The target is a thioredoxin family protein from a Chloroflexota bacterium.

Target sequence: MEQHMIELQILSTPDCPPCEIAMRIAQKLQGEFPDLSIEKIDMIEHPEVSVQYRIFSAPGVVINGKLEFVGAPKEKQLREKLRQIVTSAGA

Starting minibinder sequence: SYSYEESREELIKLLKELGFEDEYFEIVEKMPDEEVRLILRLIKVYLRNQPEMSKKQLKTILRILLKFFEKLGSEAYKELEAIAEEAQ

All structures and changes in binding described here are computed predictions, not measurements.

## Variant 1: K71R, E86N

Scoring of K71R with E86N places predicted binding far below that of the starting design, which remains the running best. Originally, binder Lys71 on helix 4 forms a salt bridge with target Glu48, hydrogen bonds to the Glu45 backbone and rests against Pro47. Binder Glu86 on helix 5 pairs with target Arg54. The variant has no reliable pose, but since arginine keeps its position's charge, neutralizing Glu86 seems the likelier cost.

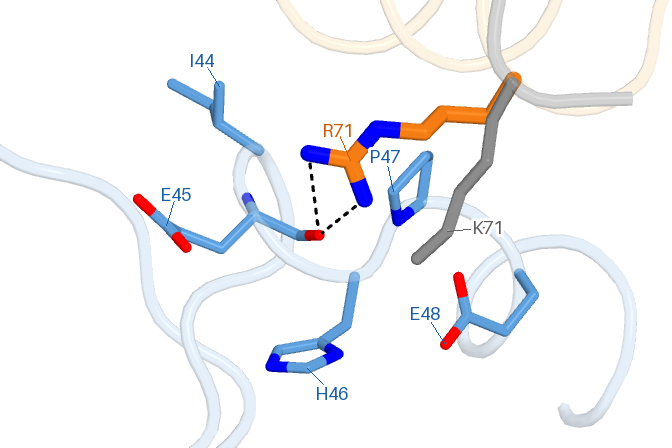
K71R near target Glu45, Pro47 and Glu48, with the old side chain in gray, the new one in orange and target residues in blue. Here and below, any dashes link polar atoms that lie close in one sampled model; only those that persist from model to model count as bonds in the text.

## Variant 2: T60F, E86Y

Model output for T60F with E86Y: greatly impaired binding. Binder Thr60 on helix 4 only grazes target Thr13 and Phe56, whereas Phe60 lies against both and reaches Met43, Ile44 and Ser57. Binder Ile64 shifts from target Ser50 to Ile44, and Tyr86 gives up the salt bridge to target Arg54. Either the added packing cannot repay the lost charge pair, or the bulky ring is itself unfavorable.

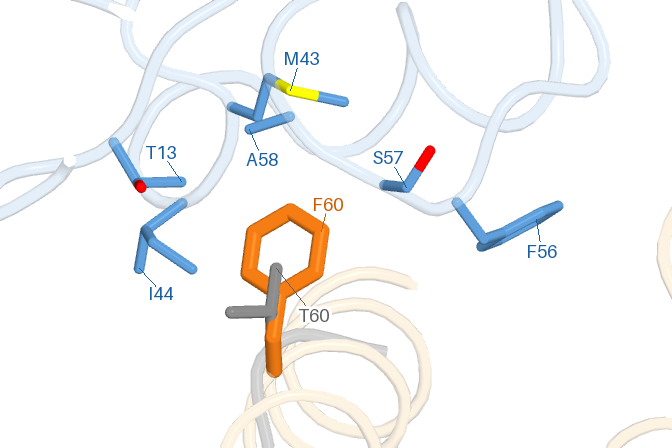
T60F among target Thr13, Met43, Ile44, Phe56 and Ser57.

## Variant 3: T60S, E86Q

T60S with E86Q on the target: a large predicted impairment, with no dependable pose. Serine removes a methyl group from a binder residue that makes little contact. Glutamine keeps the length of Glu86 but not its charge, which suggests that target Arg54 needs an acidic partner and that polarity alone is insufficient.

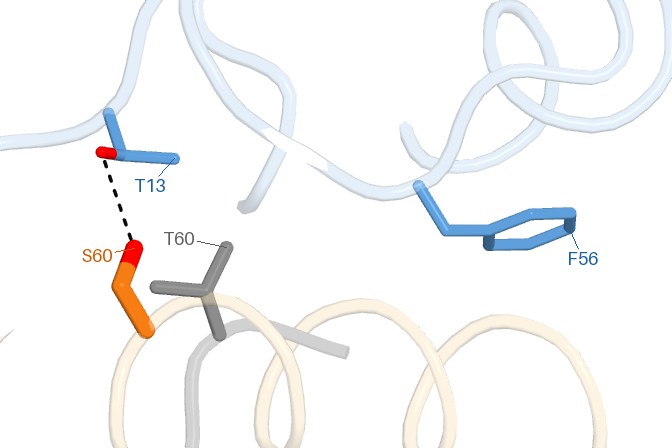
T60S beside target Thr13 and Phe56.

## Variant 4: K56R, K71R

Bearing K56R and K71R, both on helix 4, the binder is predicted to bind less strongly. Lys56 hydrogen bonds to the backbone of target Asp15, while Arg56 merely brushes target Asp15 and Pro17. Arg71 keeps the bonds to target Glu45 and Glu48 but loses contact with Pro47. Charge is conserved at both sites, so the broader arginine head may fit one or both less well.

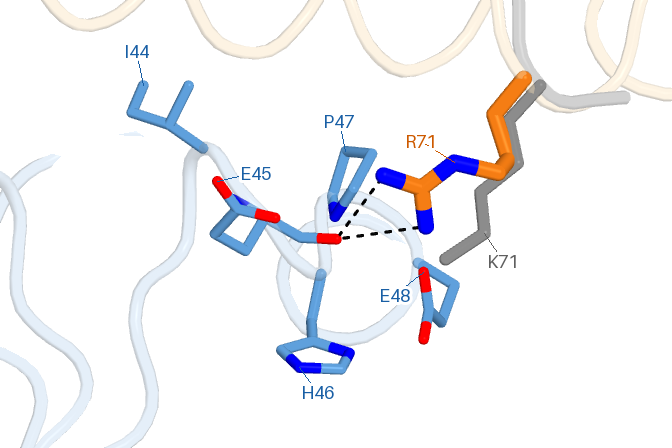
K71R facing the target stretch from Ile44 to Glu48.

## Variant 5: F68Y, E79I

Scoring of F68Y with E79I places predicted binding above the running best, and both substitutions carry forward. On helix 4, Tyr68 covers target Pro47, Glu48 and Val51 just as phenylalanine does. On helix 5, position 79 skims target Val51 before and after, and binder Ile83 loses its contact with that valine. The contacts do not explain the gain. Possibly the hydroxyl suits a partly polar surface, or removing an acid eases repulsion from target Glu48.

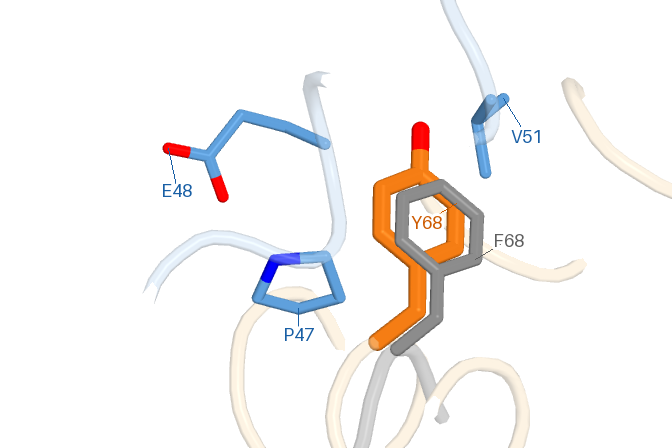
F68Y against target Pro47, Glu48 and Val51.

## Variant 6: T60V, Y68N

Model output for T60V with Y68N: binding far weaker than that of the new running best, and no trustworthy placement. Valine is close in size to the lightly engaged binder Thr60. Asparagine removes the ring that covers target Pro47, Glu48 and Val51, which is plausibly the greater loss.

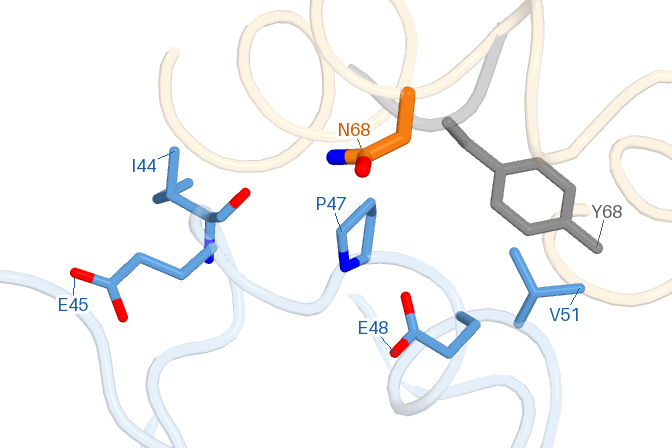
Y68N laid onto the earlier design's pose, near target Pro47, Glu48 and Val51.

## Variant 7: K67R, K71E

K67R with K71E on the target: a severe computed impairment, without a settled pose. In the running best, Lys67 on helix 4 lies along target Ile44 and Pro47, and binder Lys71 pairs with target Glu48. Glutamate at 71 would turn that attraction into repulsion and could not donate a hydrogen bond to the target Glu45 backbone, making it the stronger suspect.

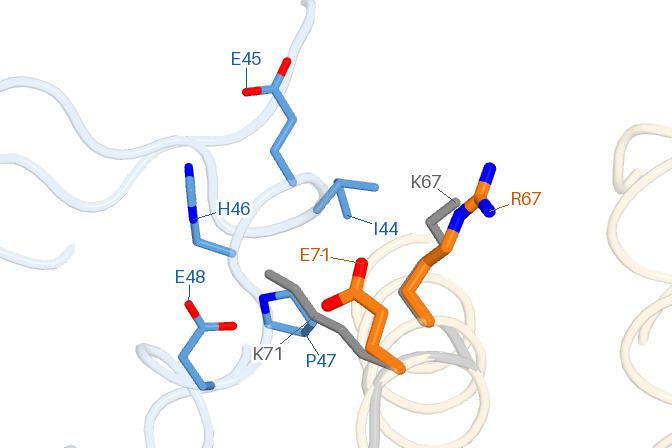
K71E and K67R laid onto the earlier design's pose, along target Ile44 to Glu48.

## Variant 8: K67T, E86A

Bearing K67T and E86A, the binder is expected to bind far less strongly, and its position on the target is uncertain. Threonine probably lacks the reach of Lys67 across target Ile44 and Pro47, and alanine cannot pair with target Arg54. Replacing binder Glu86 again accompanies a large loss, though always alongside another substitution.

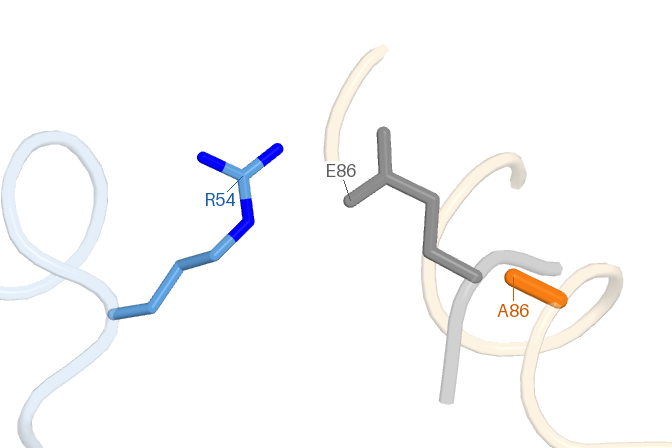
E86A laid onto the earlier design's pose, opposite target Arg54.

## Variant 9: I64W, K67Y

Scoring of I64W with K67Y puts modelled binding far below the running best, with no reliable complex. Binder Ile64 sits at the center of the helix 4 contact face, nestled among target Met43, Pro47, Ser50 and Phe56. Tryptophan may be too large for this mostly nonpolar site. A rigid ring at 67 may also follow target Ile44 and Pro47 less well than flexible lysine.

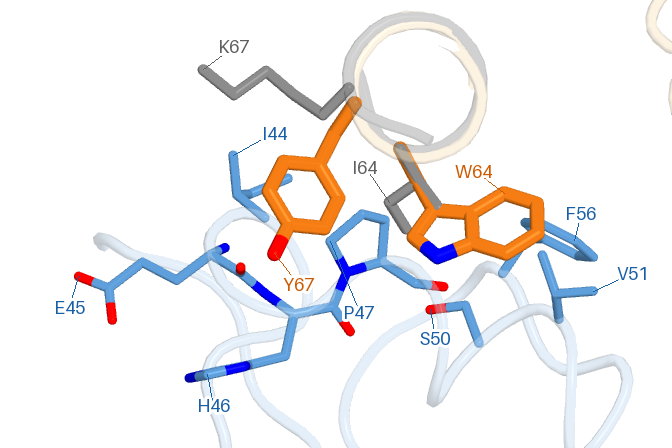
I64W and K67Y laid onto the earlier design's pose, with target Ile44, Pro47, Ser50 and Phe56.

## Variant 10: Y46Q, Q57E

Model output for Y46Q with Q57E: essentially unaltered binding, so the running best stays. Binder Tyr46 on helix 3 leans on target Phe56. Binder Gln57 on helix 4 hydrogen bonds to that residue's backbone and touches target Ser57. Neither replacement keeps a lasting contact, suggesting that these interactions are dispensable, perhaps because binder Ile64 and Leu65 still cover target Phe56.

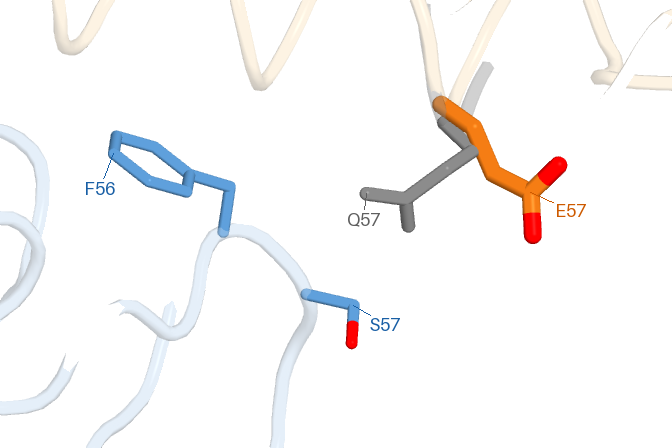
Q57E beside target Phe56 and Ser57.

## Variant 11: K67R, K71P

K67R with K71P on the target: a large predicted impairment, and no pose to rely on. Arginine retains the long, positive side chain at binder position 67. Proline cannot make the bonds of Lys71 to target Glu45 and Glu48, and its lack of a backbone NH may also distort helix 4.

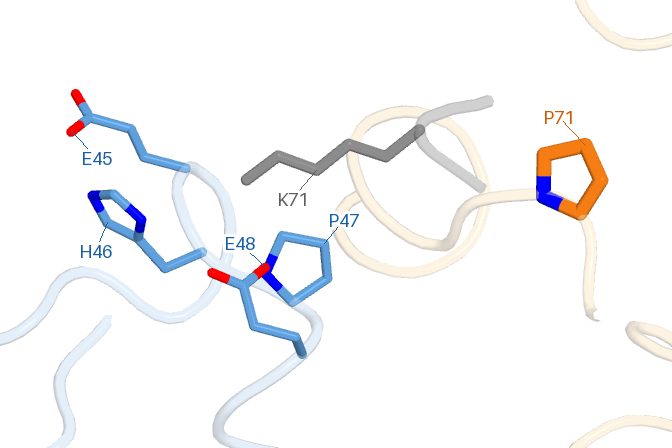
K71P laid onto the earlier design's pose, near target Glu45, Pro47 and Glu48.

## Variant 12: L47M, I61T

Bearing L47M and I61T, the binder is predicted to bind with about unchanged strength, and neither is kept. Binder position 47 on helix 3 has no stable target contact either way. On helix 4, Ile61 only grazes target Phe56 in the running best, while Thr61 sits against it and hydrogen bonds to its backbone. The new bond may just repay the cost of stripping water from the hydroxyl.

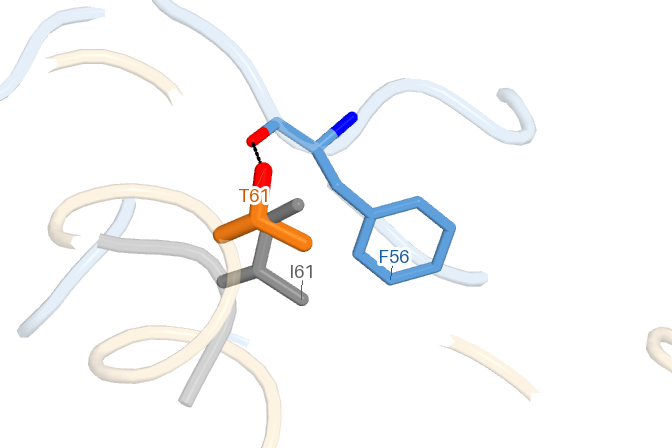
I61T next to target Phe56.

## Variant 13: Y46Q, L72Y

Scoring of Y46Q with L72Y places predicted binding above the running best, and both carry forward alongside F68Y and E79I. Leu72 on helix 4 makes no lasting target contact, but the longer Tyr72 lies against target Glu48 and hydrogen bonds to it. Gln46 again gives up contact with target Phe56. Since Y46Q is also part of the neutral variant 10, Tyr72 is the likelier source of the gain, although it is not tested alone.

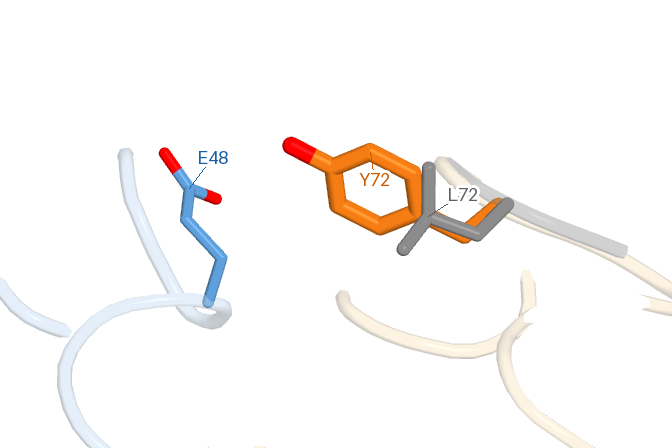
L72Y beside target Glu48.

## Variant 14: I64K, L65I

Model output for I64K with L65I: greatly impaired binding and an unresolved pose. Lysine at 64 would bring a charge among target Met43, Pro47 and Phe56, where burial is likely to be costly. Neighboring binder Leu65 also rests on target Phe56, and isoleucine, which branches closer to the backbone, could disturb that fit.

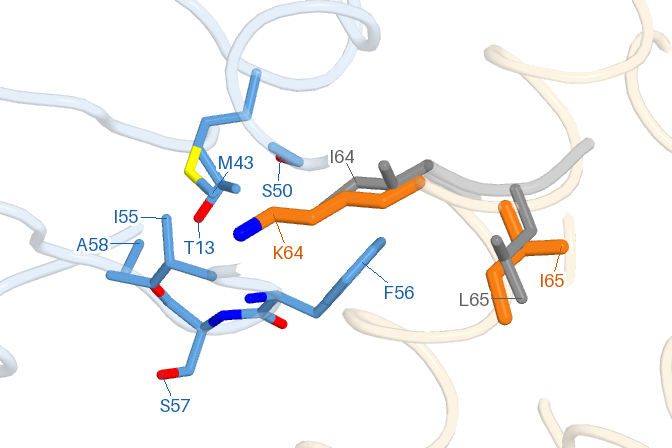
I64K and L65I laid onto the earlier design's pose, with target Met43, Ser50 and Phe56.

## Variant 15: E10A, I83V

E10A with I83V on the target: a predicted impairment. Binder position 10 on helix 1 has no persistent target contact before or after, and Val83 on helix 5 still touches target Arg54 as isoleucine does. Elsewhere, binder Lys71 loses its hydrogen bond to the target Glu45 backbone. A small shift in how the binder sits could be responsible, but it cannot be assigned to either substitution.

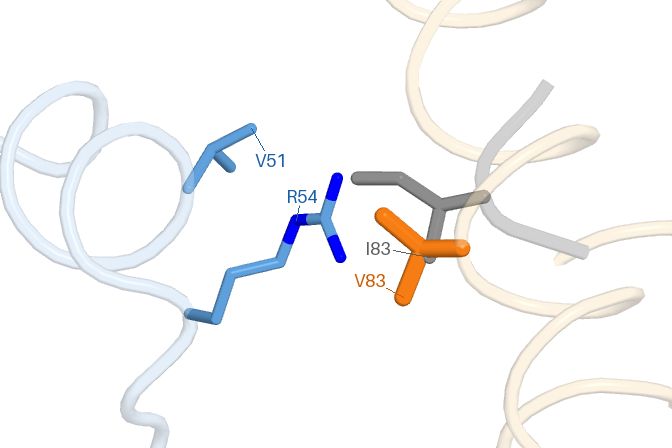
I83V near target Val51 and Arg54.

## Variant 16: D22K, T60H

Bearing D22K and T60H, the binder has about the same computed binding strength, and the running best stands. Position 22 on helix 2 makes no lasting contact in either form. Unlike the lightly engaged Thr60, His60 lies against target Thr13, Pro14 and Ile44 and hydrogen bonds to the Pro14 backbone. Binder Gln46 picks up target Phe56, and binder Ile64 trades target Ser50 for Ile44. That rearrangement, or the burial of a polar ring, may offset the new contacts.

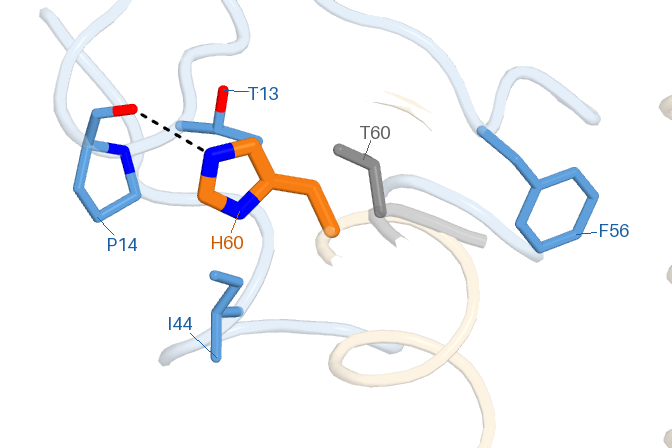
T60H among target Thr13, Pro14, Ile44 and Phe56.

## Variant 17: T60H, K67R

Scoring of T60H with K67R leaves predicted binding about level with the running best, and neither is kept. His60 repeats its contacts from variant 16, with the same shifts at binder Gln46 and Ile64. Arg67 keeps target Pro47 but loses Ile44, and binder Lys56 gains a salt bridge to target Asp15. K67R thus appears tolerable, which points to position 71 as the main problem in variants 7 and 11.

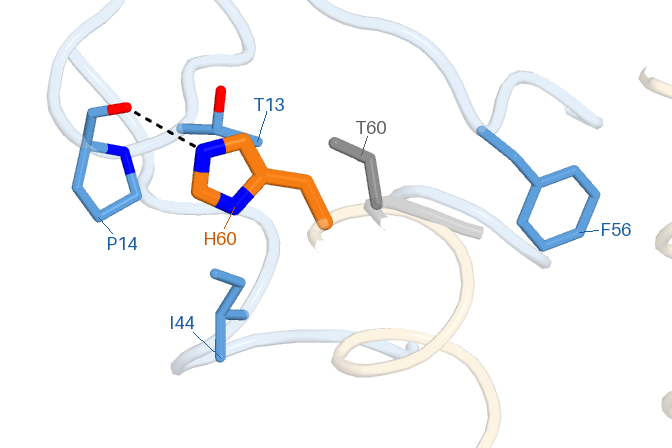
T60H with target Thr13, Pro14, Ile44 and Phe56.

## Variant 18: I64V, I83W

Model output for I64V with I83W: impaired binding. The shorter Val64 keeps target Met43, Pro47 and Phe56 but no longer reaches Ser50. Trp83 extends from target Arg54 onto Val51 and Phe56, while binder Lys71 loses its bond to the target Glu45 backbone. Valine may underfill the central site, or tryptophan may nudge the binder out of position.

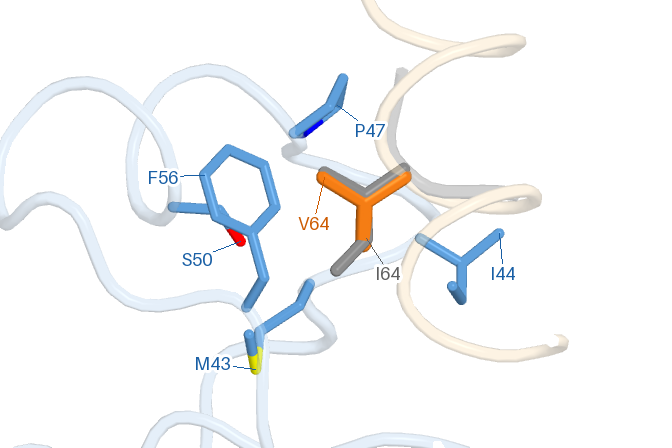
I64V among target Met43, Pro47, Ser50 and Phe56.

## Variant 19: L65W, Y72K

L65W with Y72K on the target: a predicted impairment. Trp65 contacts target Phe56 as leucine does, gaining no new partner for its bulk. Lys72, despite its complementary charge, loses both the packing and the hydrogen bond that tyrosine makes with target Glu48. This fits a useful role for Tyr72, though Trp65 may share the cost.

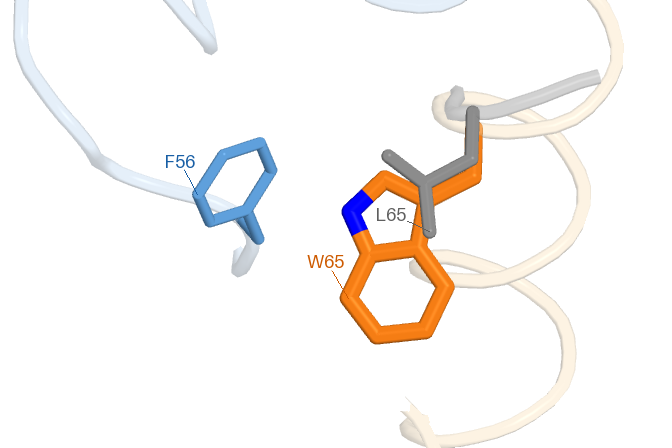
L65W against target Phe56.

## Final design

The overall best is variant 13, carrying Y46Q, F68Y, L72Y and E79I. Its interface is modelled with confidence, and its predicted binding is far better than that of the starting design.

Final sequence: SYSYEESREELIKLLKELGFEDEYFEIVEKMPDEEVRLILRLIKVQLRNQPEMSKKQLKTILRILLKYFEKYGSEAYKILEAIAEEAQ

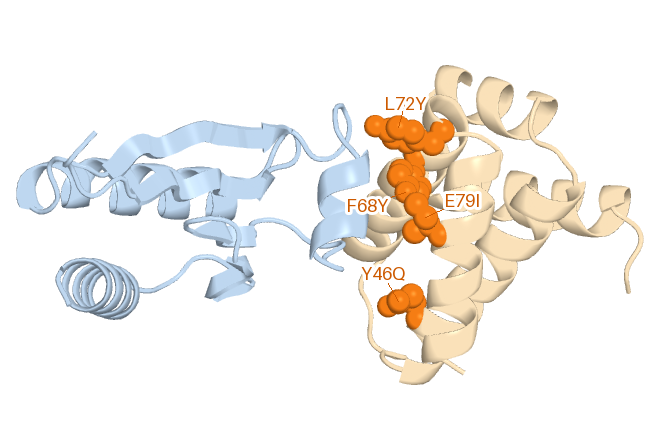
The final complex, with the target in pale blue, the binder in pale orange and the side chains that differ from the start as orange spheres.

## What this target wants from a binder

The predictions favor an interface carried by binder helix 4. At its center, a medium-sized aliphatic residue, Ile64, fits among target Met43, Pro47, Ser50 and Phe56, with binder Leu65 also covering Phe56. The long chains of binder Arg63 and Lys67 lie along target Ile44. Tyrosines appear to suit the target's short helix, with Tyr68 over Pro47, Glu48 and Val51, and Tyr72 hydrogen bonding to Glu48.

Around this core, the predictions favor lysine at 71 for target Glu48 and the Glu45 backbone, lysine at 56 for the target Asp15 backbone, and glutamate at 86, supported by Ile83, for target Arg54.

Because substitutions come in pairs, individual liabilities are inferred. The predictions disfavor removing the acid at 86, an acid or proline at 71, loss of the ring at 68 or 72, and a charged, bulkier or smaller residue at 64. Extra contacts from positions 60 and 61 bring no predicted gain in the combinations tried.